# Reading a Mixed Surface: A Nanobody Against a Putative Sugar Transferase

How does a binder cover greasy patches that have charges scattered among them? The target is a putative N-acetylmannosaminyltransferase from the Terrabacteria group. On the surface in question, helices show nonpolar Ile123, Leu127, Ile130 and Ala160 beside charged Glu128, Lys131 and Arg161. Next to them, strands and loops add Val139 and Val140, with Arg112, Glu138 and Glu143 close at hand. A good partner must bury the oily parts without stranding the charged ones.

The binder is a nanobody, which reaches its target mainly through three loops, CDR1, CDR2 and CDR3. Everything said here about structure or outcome is a model's prediction; none of it was measured at the bench. Residues are numbered sequentially along each chain.

Target sequence: MIHCNKLKNIPTRVNIIGVPISVVNMESCISFLFSNWDAVHGNYVCVSNVHTTVMAHDNPQYYKVQAESLLSVPDGKPLSVIGRKKFPQMNRVTGPDLMRRLFEESKEKKIRHYFYGTTQENINALLEKIKKEYPWVEVVGCEPSVFRPLSEEEENALIARINQTNPDIVWVALGAPRQEEFCYKMQGKINGLMIGVGGAFNVVSGVIDEAPQWMQDISMEWFYRFIKEPKRLFKRYFTTNSRFLILNFLRK

Starting nanobody: QVQLVESGGSLVQPGGSLRLSCAASGRTSSLYQMGWFRQAPGKEREFVAAIQTILGTTNYADSAKGRFTLSRDNTKNTVYLQMNSLKPDDTAVYYCAAARGYFDGGNSKFFDYWGQGTQVTVSS

The two are predicted to dock like this:
Amino acid sequence: MIHCNKLKNIPTRVNIIGVPISVVNMESCISFLFSNWDAVHGNYVCVSNVHTTVMAHDNPQYYKVQAESLLSVPDGKPLSVIGRKKFPQMNRVTGPDLMRRLFEESKEKKIRHYFYGTTQENINALLEKIKKEYPWVEVVGCEPSVFRPLSEEEENALIARINQTNPDIVWVALGAPRQEEFCYKMQGKINGLMIGVGGAFNVVSGVIDEAPQWMQDISMEWFYRFIKEPKRLFKRYFTTNSRFLILNFLRK
Amino acid sequence: QVQLVESGGSLVQPGGSLRLSCAASGRTSSLYQMGWFRQAPGKEREFVAAIQTILGTTNYADSAKGRFTLSRDNTKNTVYLQMNSLKPDDTAVYYCAAARGYFDGGNSKFFDYWGQGTQVTVSS
């Protein structure tokens, strides 16, 4: 976290399985960012769920990335439910909702948006959605990810491209843990507020229709994804959620 | 890969008008910005105008404002530069350029694809 002496009223954090999560809701999150608008530049926001919280518990380097963020907002419902036991004001701040809210706030506040990551197709879909539904949003640049490690020269060129647009917010979609590690590495180098949002680009654009509505309504989405990628998704969903429950129980 | 092909450069008299076009072919879905730069003999390449391919926002160099209009045919991946009130100072090779992810069009360094150029000569 940079510019600490200029930041006022930084939200407290609650430890969930030993990982510090920001005690915020949407309104307090927006109020904090806007009341510190100049000082938040060069910092980053993590959008935290059960999966990333367990990774932070298990990996000291990733823990540091989460802990040193400007905010670690509670995207996962279990995070906000546990946190509300101590802080009743804590509520979910999802990546898609944060993005939509900041798009809406851009109607009255001049906010310069840069989009980095995901695929070309997903960026194109997001830009079409912005043109149709958020035409007041100022997009100062966008660039898809190459989904491989960048050389030092490539990183410096990327930093220069982003900074030349003078962004207020740099939306980052590289997937966890890469996007948070990227934000940590770029702290103080990229002059805008970085927000690591994962799949929010696809949700906001409407590109992702991962499961039929009837499957989502009866919680069958995990089964649909499991059929498509059985080894990866089974390990991710089952082990992560089981570990979170066990770790949360033991920590209490 | 993207290819850019300019057309429409010619000799015109001062005060005349000219319309340049640039057709993009290949992987055009990756282009976020298309525009025009120009280079006079013995001078550095300079920005003229650019348009964002999805959002439609345009940006003009000071030398082009009020005289040049950039437009895009959404169905053909083609941009047009309508140049009015041409002056001898507008004499240059005009290059079409396209960028894959950067909307600030003032810096030629950030454009990934370039055309061969089309000569515009304004002379009495």

At the outset, the modelling finds no dependable way to dock the two proteins, so the starting nanobody, our first working design, has no contacts we can trust.

## 1. I54S

Ile54 sits in CDR2 of the binder. What happens if this branched, oily side chain becomes a small polar serine? The variant is a poorer predicted binder, and the working design stays. Neither version docks dependably, so no contact explains the result. Serine does offer less nonpolar surface, which may matter.

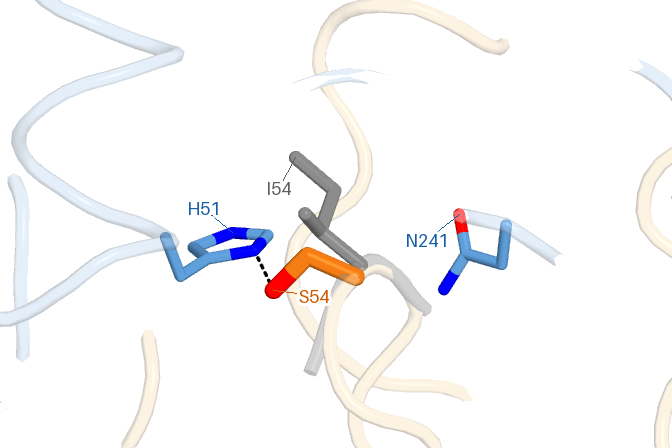
Close-up of I54S with the old side chain gray, the new one orange and target residues His51 and Asn241 blue, the old binder laid onto the new pose. These views use one predicted model apiece and draw its polar contacts as dashes; the discussion ignores those that don't recur across predictions.

## 2. Y32E

Tyr32 lies in CDR1 of the binder. Could a negative charge replace its aromatic ring? The calculation disfavors the swap, and the working design is kept. The docking is unsettled before and after, so the contacts are silent. We can say only that glutamate gives up the ring and brings a charge that needs a partner or water.

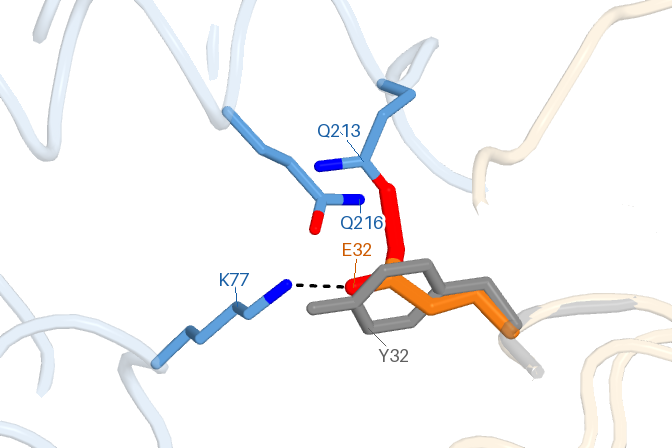
Close-up of Y32E with target residues Lys77, Gln213 and Gln216, the old binder laid onto the new pose.

## 3. Y32R

If a negative charge is one test of binder position 32, what of a positive one? Y32R also ranks as a poorer predicted binder, so Tyr32 remains. Again there is no reliable interface to inspect on either side of the swap. Since both charges fare worse, the loss of the aromatic ring is a possible common cause.

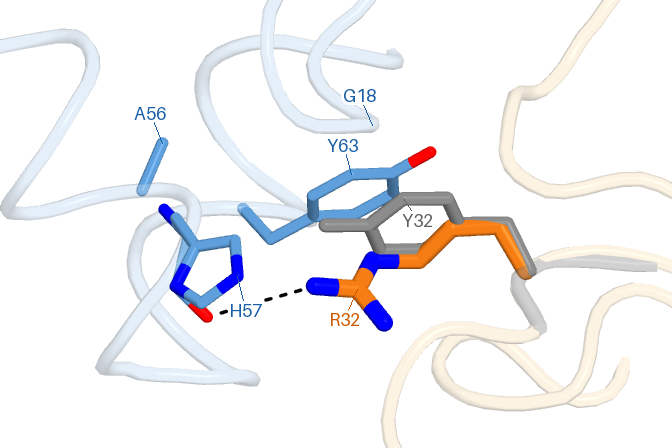
Close-up of Y32R with target residues Gly18, Ala56, His57 and Tyr63, the old binder laid onto the new pose.

## 4. L55F

Leu55 is the next residue along from Ile54 in CDR2. Does a flat aromatic ring serve better than a compact aliphatic chain? Not by this calculation, which disfavors L55F; the working design is unchanged. Both side chains are nonpolar, so greasiness alone does not separate them. Without a trustworthy docking, the reason stays open.

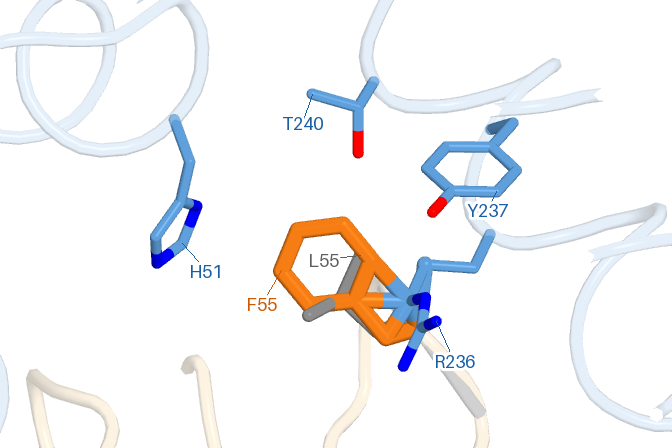
Close-up of L55F with target residues His51, Arg236, Tyr237 and Thr240, the old binder laid onto the new pose.

## 5. I54E

Back to binder position 54: would a full negative charge find a use there? The variant is a poorer predicted binder, and Ile54 stays. No dependable contact exists in either version. Glutamate, like serine, is more polar than isoleucine, so a preference for a nonpolar side chain is a fair but untested inference.

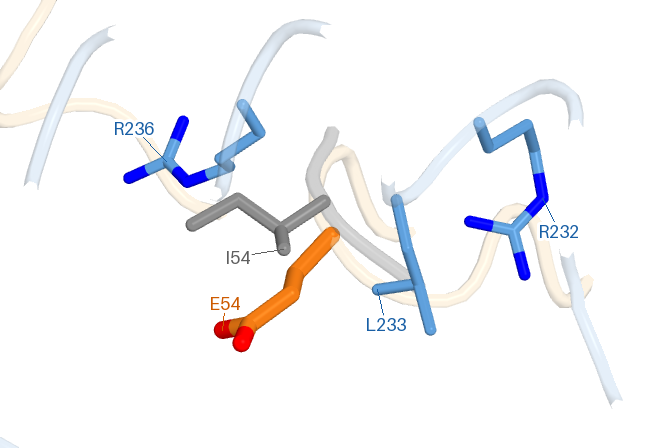
Close-up of I54E with target residues Arg232, Leu233 and Arg236, the old binder laid onto the new pose.

## 6. I54W

Suppose position 54 simply needs more nonpolar surface. Would tryptophan, the largest side chain, supply it? I54W is disfavored too, and the working design carries on with isoleucine. The interface remains undefined, so this is a ranking without a structural explanation. It does suggest that bulk alone is not the answer.

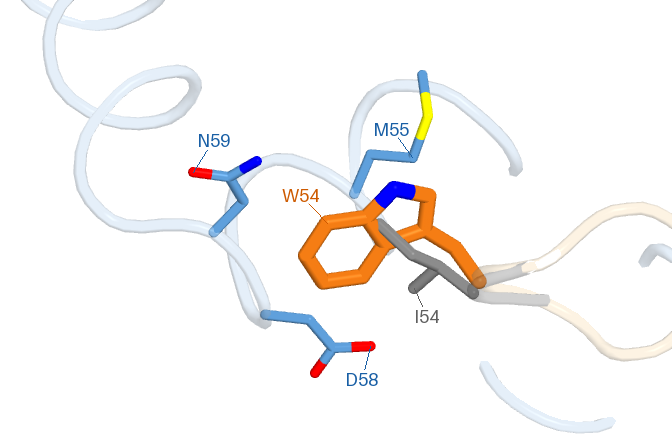
Close-up of I54W with target residues Met55, Asp58 and Asn59, the old binder laid onto the new pose.

## 7. I54Y

Tyrosine is common in antibody loops because it combines a ring with a polar hydroxyl. Is it a good replacement for Ile54? The model ranks this variant as a poorer predicted binder, so the swap is not carried forward. With no settled docking before or after, we can note only that a second large aromatic residue fares worse than isoleucine here.

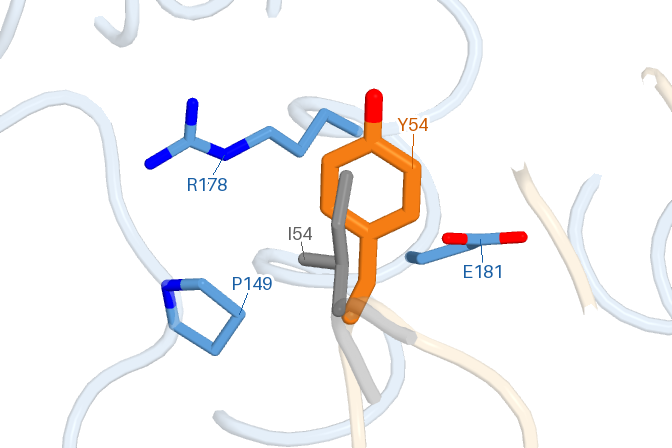
Close-up of I54Y with target residues Pro149, Arg178 and Glu181, the old binder laid onto the new pose.

## 8. F110W

Phe110 sits in CDR3, the longest loop of the binder. What might a larger aromatic ring system do in its place? F110W is a far better predicted binder and becomes the working design. Where Phe110 had no dependable contact, Trp110 now rests against the target's Ala160 and Arg161, in a docking the model holds with confidence. Tryptophan's broad surface probably suits this pairing of a small nonpolar residue with a long, positively charged one.

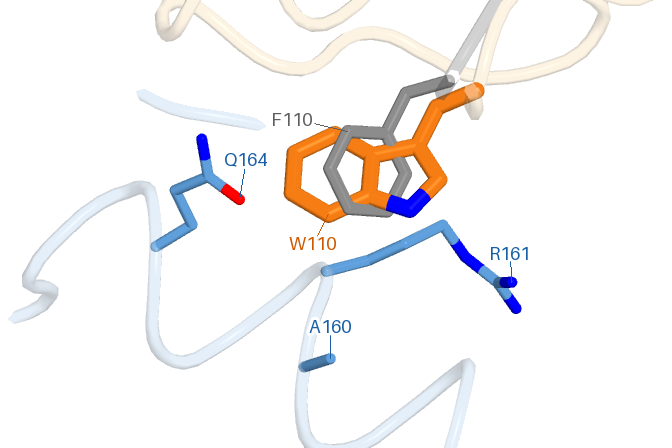
Close-up of F110W with target residues Ala160, Arg161 and Gln164.

## 9. D112A

Asp112, also in the binder's CDR3, has no steady contact with the target. Is it therefore free to become alanine? The calculation strongly disfavors the swap, and Asp112 stays. Alanine makes no steady contact either, but the losses appear elsewhere: the binder's Tyr32 gives up its hydrogen bond and packing with target Asn124, and Phe103 leaves Glu143. Asp112 may therefore support the binding loops indirectly, though the contacts do not show how.

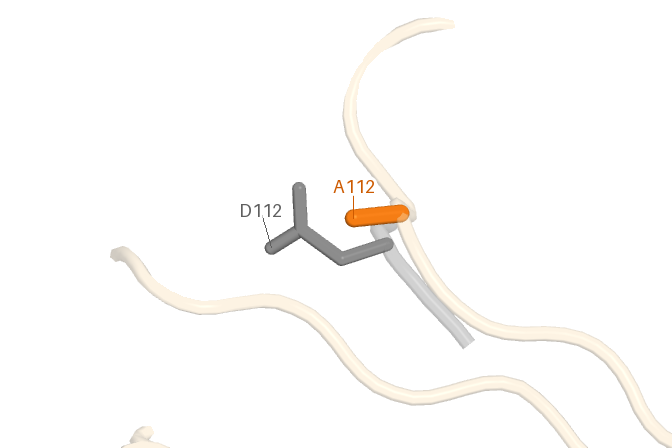
Close-up of D112A, with no target residue close enough to be drawn.

## 10. I54A

The working design now has a defined interface, so what is Ile54 doing? It nestles against target residues Asn124, Leu127 and Glu128, while its backbone hydrogen-bonds to Lys131. Can alanine, still nonpolar but much smaller, take over?

I54A is a far poorer predicted binder, and the dependable docking disappears along with those contacts. The working design keeps isoleucine. Alanine probably leaves too little nonpolar surface beside Leu127.

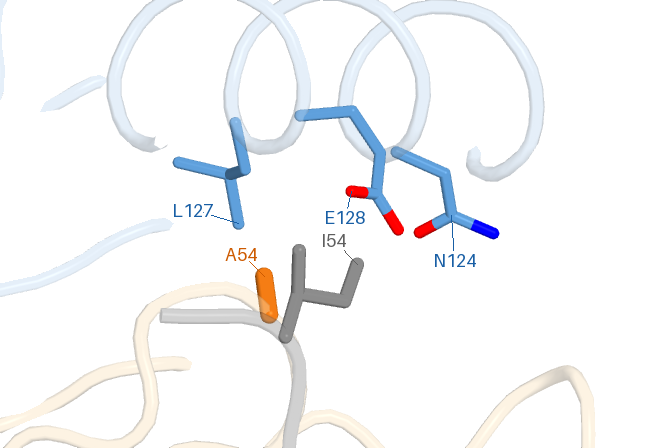
Close-up of I54A with target residues Asn124, Leu127 and Glu128, the variant laid onto the earlier design's pose.

## 11. D104L

The binder's Asp104, in CDR3, forms a salt bridge with target Arg112 but also lies close to Glu138, which has the same negative charge. Its backbone hydrogen-bonds to that of Val140, and it packs there too. Is the charge worth keeping, or would leucine do more?

D104L is a far better predicted binder, and it joins F110W in the working design. The salt bridge goes, and so does the clash of like charges; the backbone bond and the packing against Val140 remain. A plausible reading is that a nonpolar side chain suits Val140 well enough to outweigh the lost salt bridge.

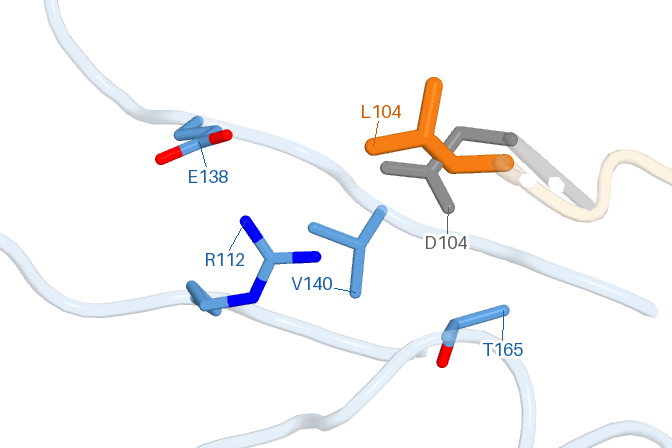
Close-up of D104L with target residues Arg112, Glu138, Val140 and Thr165.

## 12. G105T

Gly105, beside Leu104 in the binder, only grazes the target's Gln164. Would a side chain here put empty space to use? The variant is a poorer predicted binder, so glycine stays, even though Thr105 now touches both Gln164 and Thr165. Trp110 also gains contact with Gln164, while the binder's Asn107 loses its packing there. The contact changes do not settle the matter; perhaps the loop benefits from glycine's flexibility.

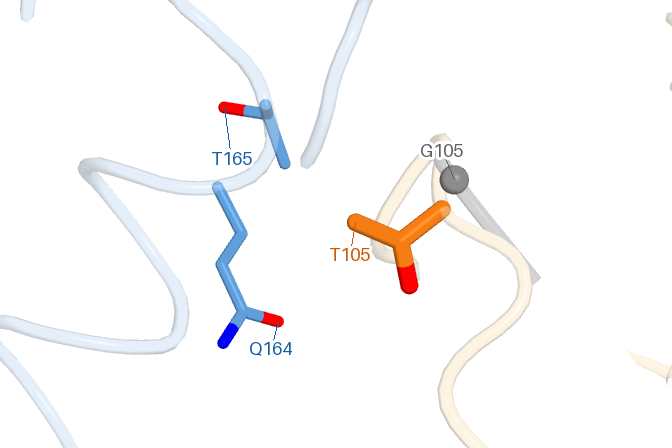
Close-up of G105T with target residues Gln164 and Thr165.

## 13. Y102I

Tyr102 of CDR3 lies along target residues Val139, Val140 and Gly141, and its backbone hydrogen-bonds to the backbone of Cys142. If the neighbors are so nonpolar, why not use isoleucine?

The calculation strongly disfavors Y102I, and the working design is unchanged. Ile102 keeps the backbone bond and Gly141 and adds packing on Cys142, but it loses both valines. Nearby, the binder's Phe103 also loses Tyr114. Isoleucine is oily enough, so the likelier shortfall is the reach of tyrosine's larger ring.

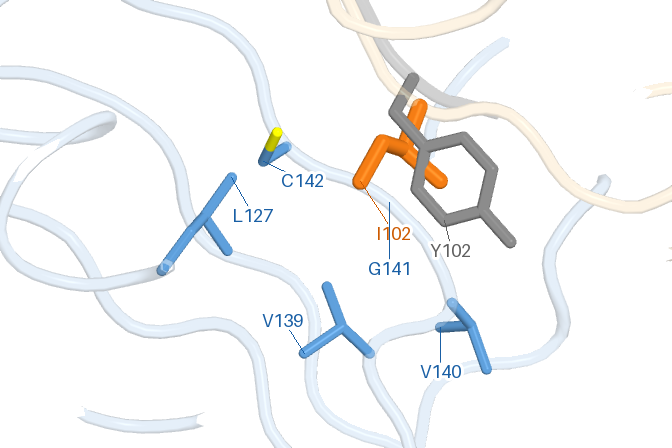
Close-up of Y102I with target residues Leu127, Val139, Val140, Gly141 and Cys142.

## 14. I54W

Tryptophan at position 54 came up before the docking was defined. Does it do better now that Ile54 has known neighbors in Asn124, Leu127 and Glu128? It is a far poorer predicted binder, and isoleucine is retained. The model loses its dependable docking, and with it those contacts and the backbone bond to Lys131. Alanine is smaller and tryptophan larger, so a mid-sized side chain seems to fit best.

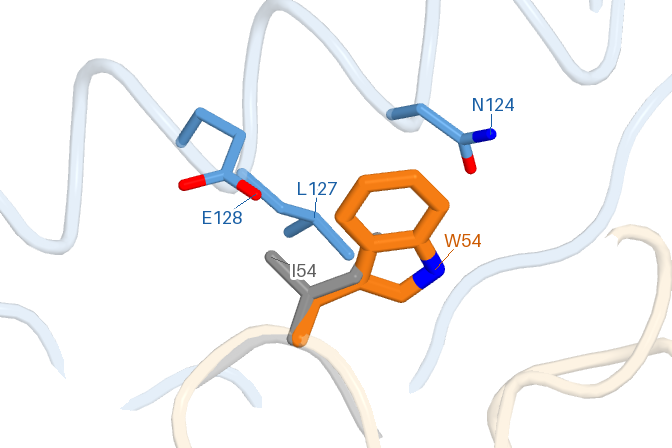
Close-up of I54W with target residues Asn124, Leu127 and Glu128, the variant laid onto the earlier design's pose.

## 15. F103Y

The binder's Phe103, in CDR3, packs against target residues Tyr114, Glu143 and Arg161. Tyrosine keeps the ring and adds a hydroxyl; is that a free gain beside a glutamate? The calculation rates the two about equal, so the working design keeps phenylalanine. Tyr103 preserves all three contacts and adds a hydrogen bond to Glu143. The benefit may be offset by the cost of pulling a polar group away from water.

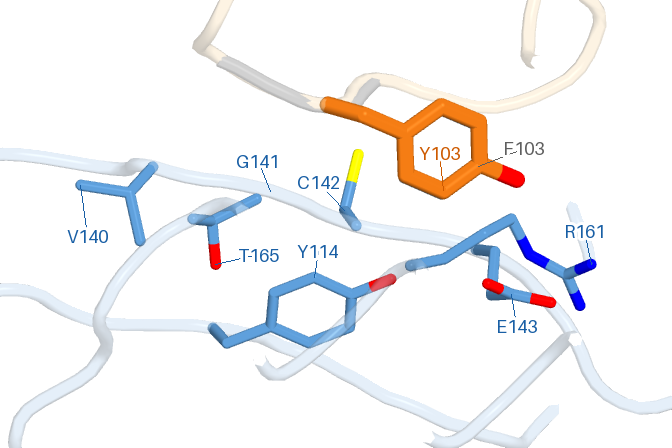
Close-up of F103Y with target residues Tyr114, Val140, Gly141, Cys142, Glu143, Arg161 and Thr165.

## 16. I54N

Asparagine is not far from isoleucine in size, but it is polar. With Asn124 and Glu128 of the target nearby, could that polarity help? I54N is strongly disfavored, and Ile54 stays. The dependable docking vanishes, taking the packing and the backbone bond to Lys131 with it. Similar size is evidently not enough in the model; the position probably needs a nonpolar side chain as well.

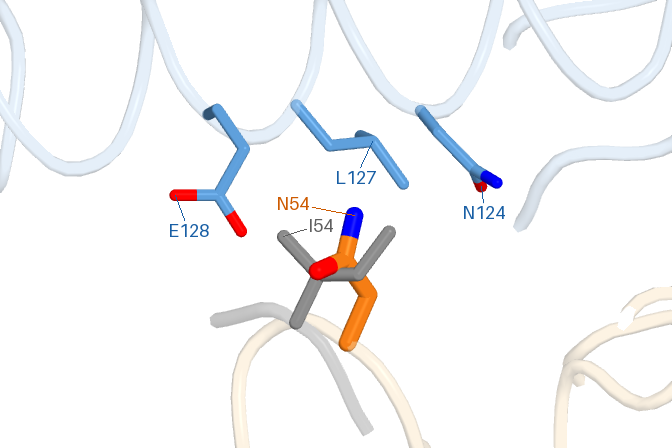
Close-up of I54N with target residues Asn124, Leu127 and Glu128.

## 17. F103L

If a hydroxyl on the ring at position 103 makes little difference, does the ring itself matter? Leucine is nonpolar but not aromatic. F103L is a far poorer predicted binder, and the working design keeps Phe103. Leu103 still touches Tyr114 and Arg161 and gains Thr165, but it loses Glu143; Trp110 also picks up contact with Gln164. New contacts do not rescue the variant, which suggests that the aromatic ring is what counts.

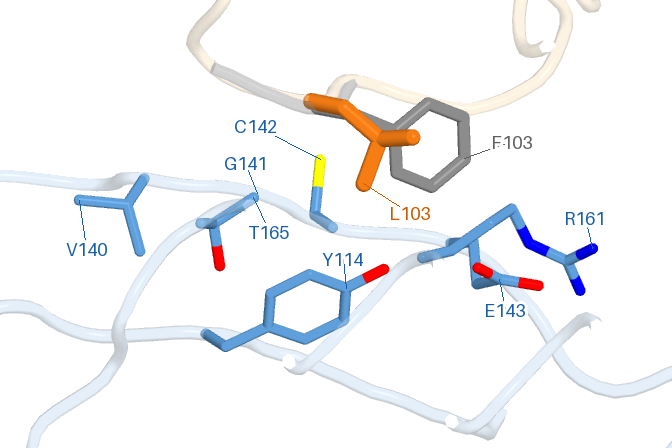
Close-up of F103L with target residues Tyr114, Val140, Gly141, Cys142, Glu143, Arg161 and Thr165.

## The design that remains

The best predicted binder is the starting nanobody with two swaps, D104L/F110W, each favored in its own trial. It ranks far above the start, and its modelled docking is confident.

Final design: QVQLVESGGSLVQPGGSLRLSCAASGRTSSLYQMGWFRQAPGKEREFVAAIQTILGTTNYADSAKGRFTLSRDNTKNTVYLQMNSLKPDDTAVYYCAAARGYFLGGNSKWFDYWGQGTQVTVSS

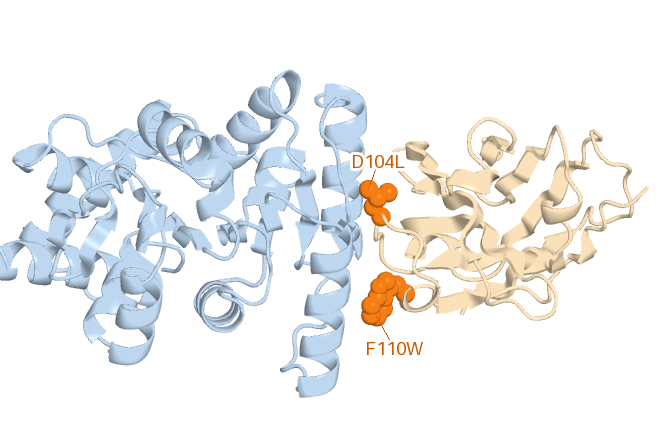
The whole final complex, with the target pale blue, the binder pale orange and the side chains that differ from the start shown as orange spheres.

## What this target wants from a binder

The predictions favor a mid-sized, nonpolar side chain at binder position 54, against Asn124, Leu127 and Glu128. Isoleucine outranks every smaller, larger, polar or charged replacement tried. Leu55 beside it covers Leu127, Ile130, Lys131 and Val139; phenylalanine ranked lower there, but only before the docking was defined.

In CDR3, aromatic rings are favored at three positions. Tyr102 covers Val139 and Val140, position 103 accepts phenylalanine or tyrosine near Tyr114, Glu143 and Arg161, and Trp110 spans Ala157, Ala160 and Arg161. At position 104, leucine beside Val140 is preferred to an aspartate that sits near Glu138.

Tyr32 hydrogen-bonds to Gln120 and Asn124, and Asn107 to Gln164. Charged swaps at Tyr32 ranked lower, though without a reliable docking to explain why, and Asn107 was never varied.

What do the predictions advise against? Polar or oversized residues at 54, aliphatic ones at 102 or 103, and a side chain added at Gly105. They also caution against treating Asp112 as spare merely because it does not touch the target.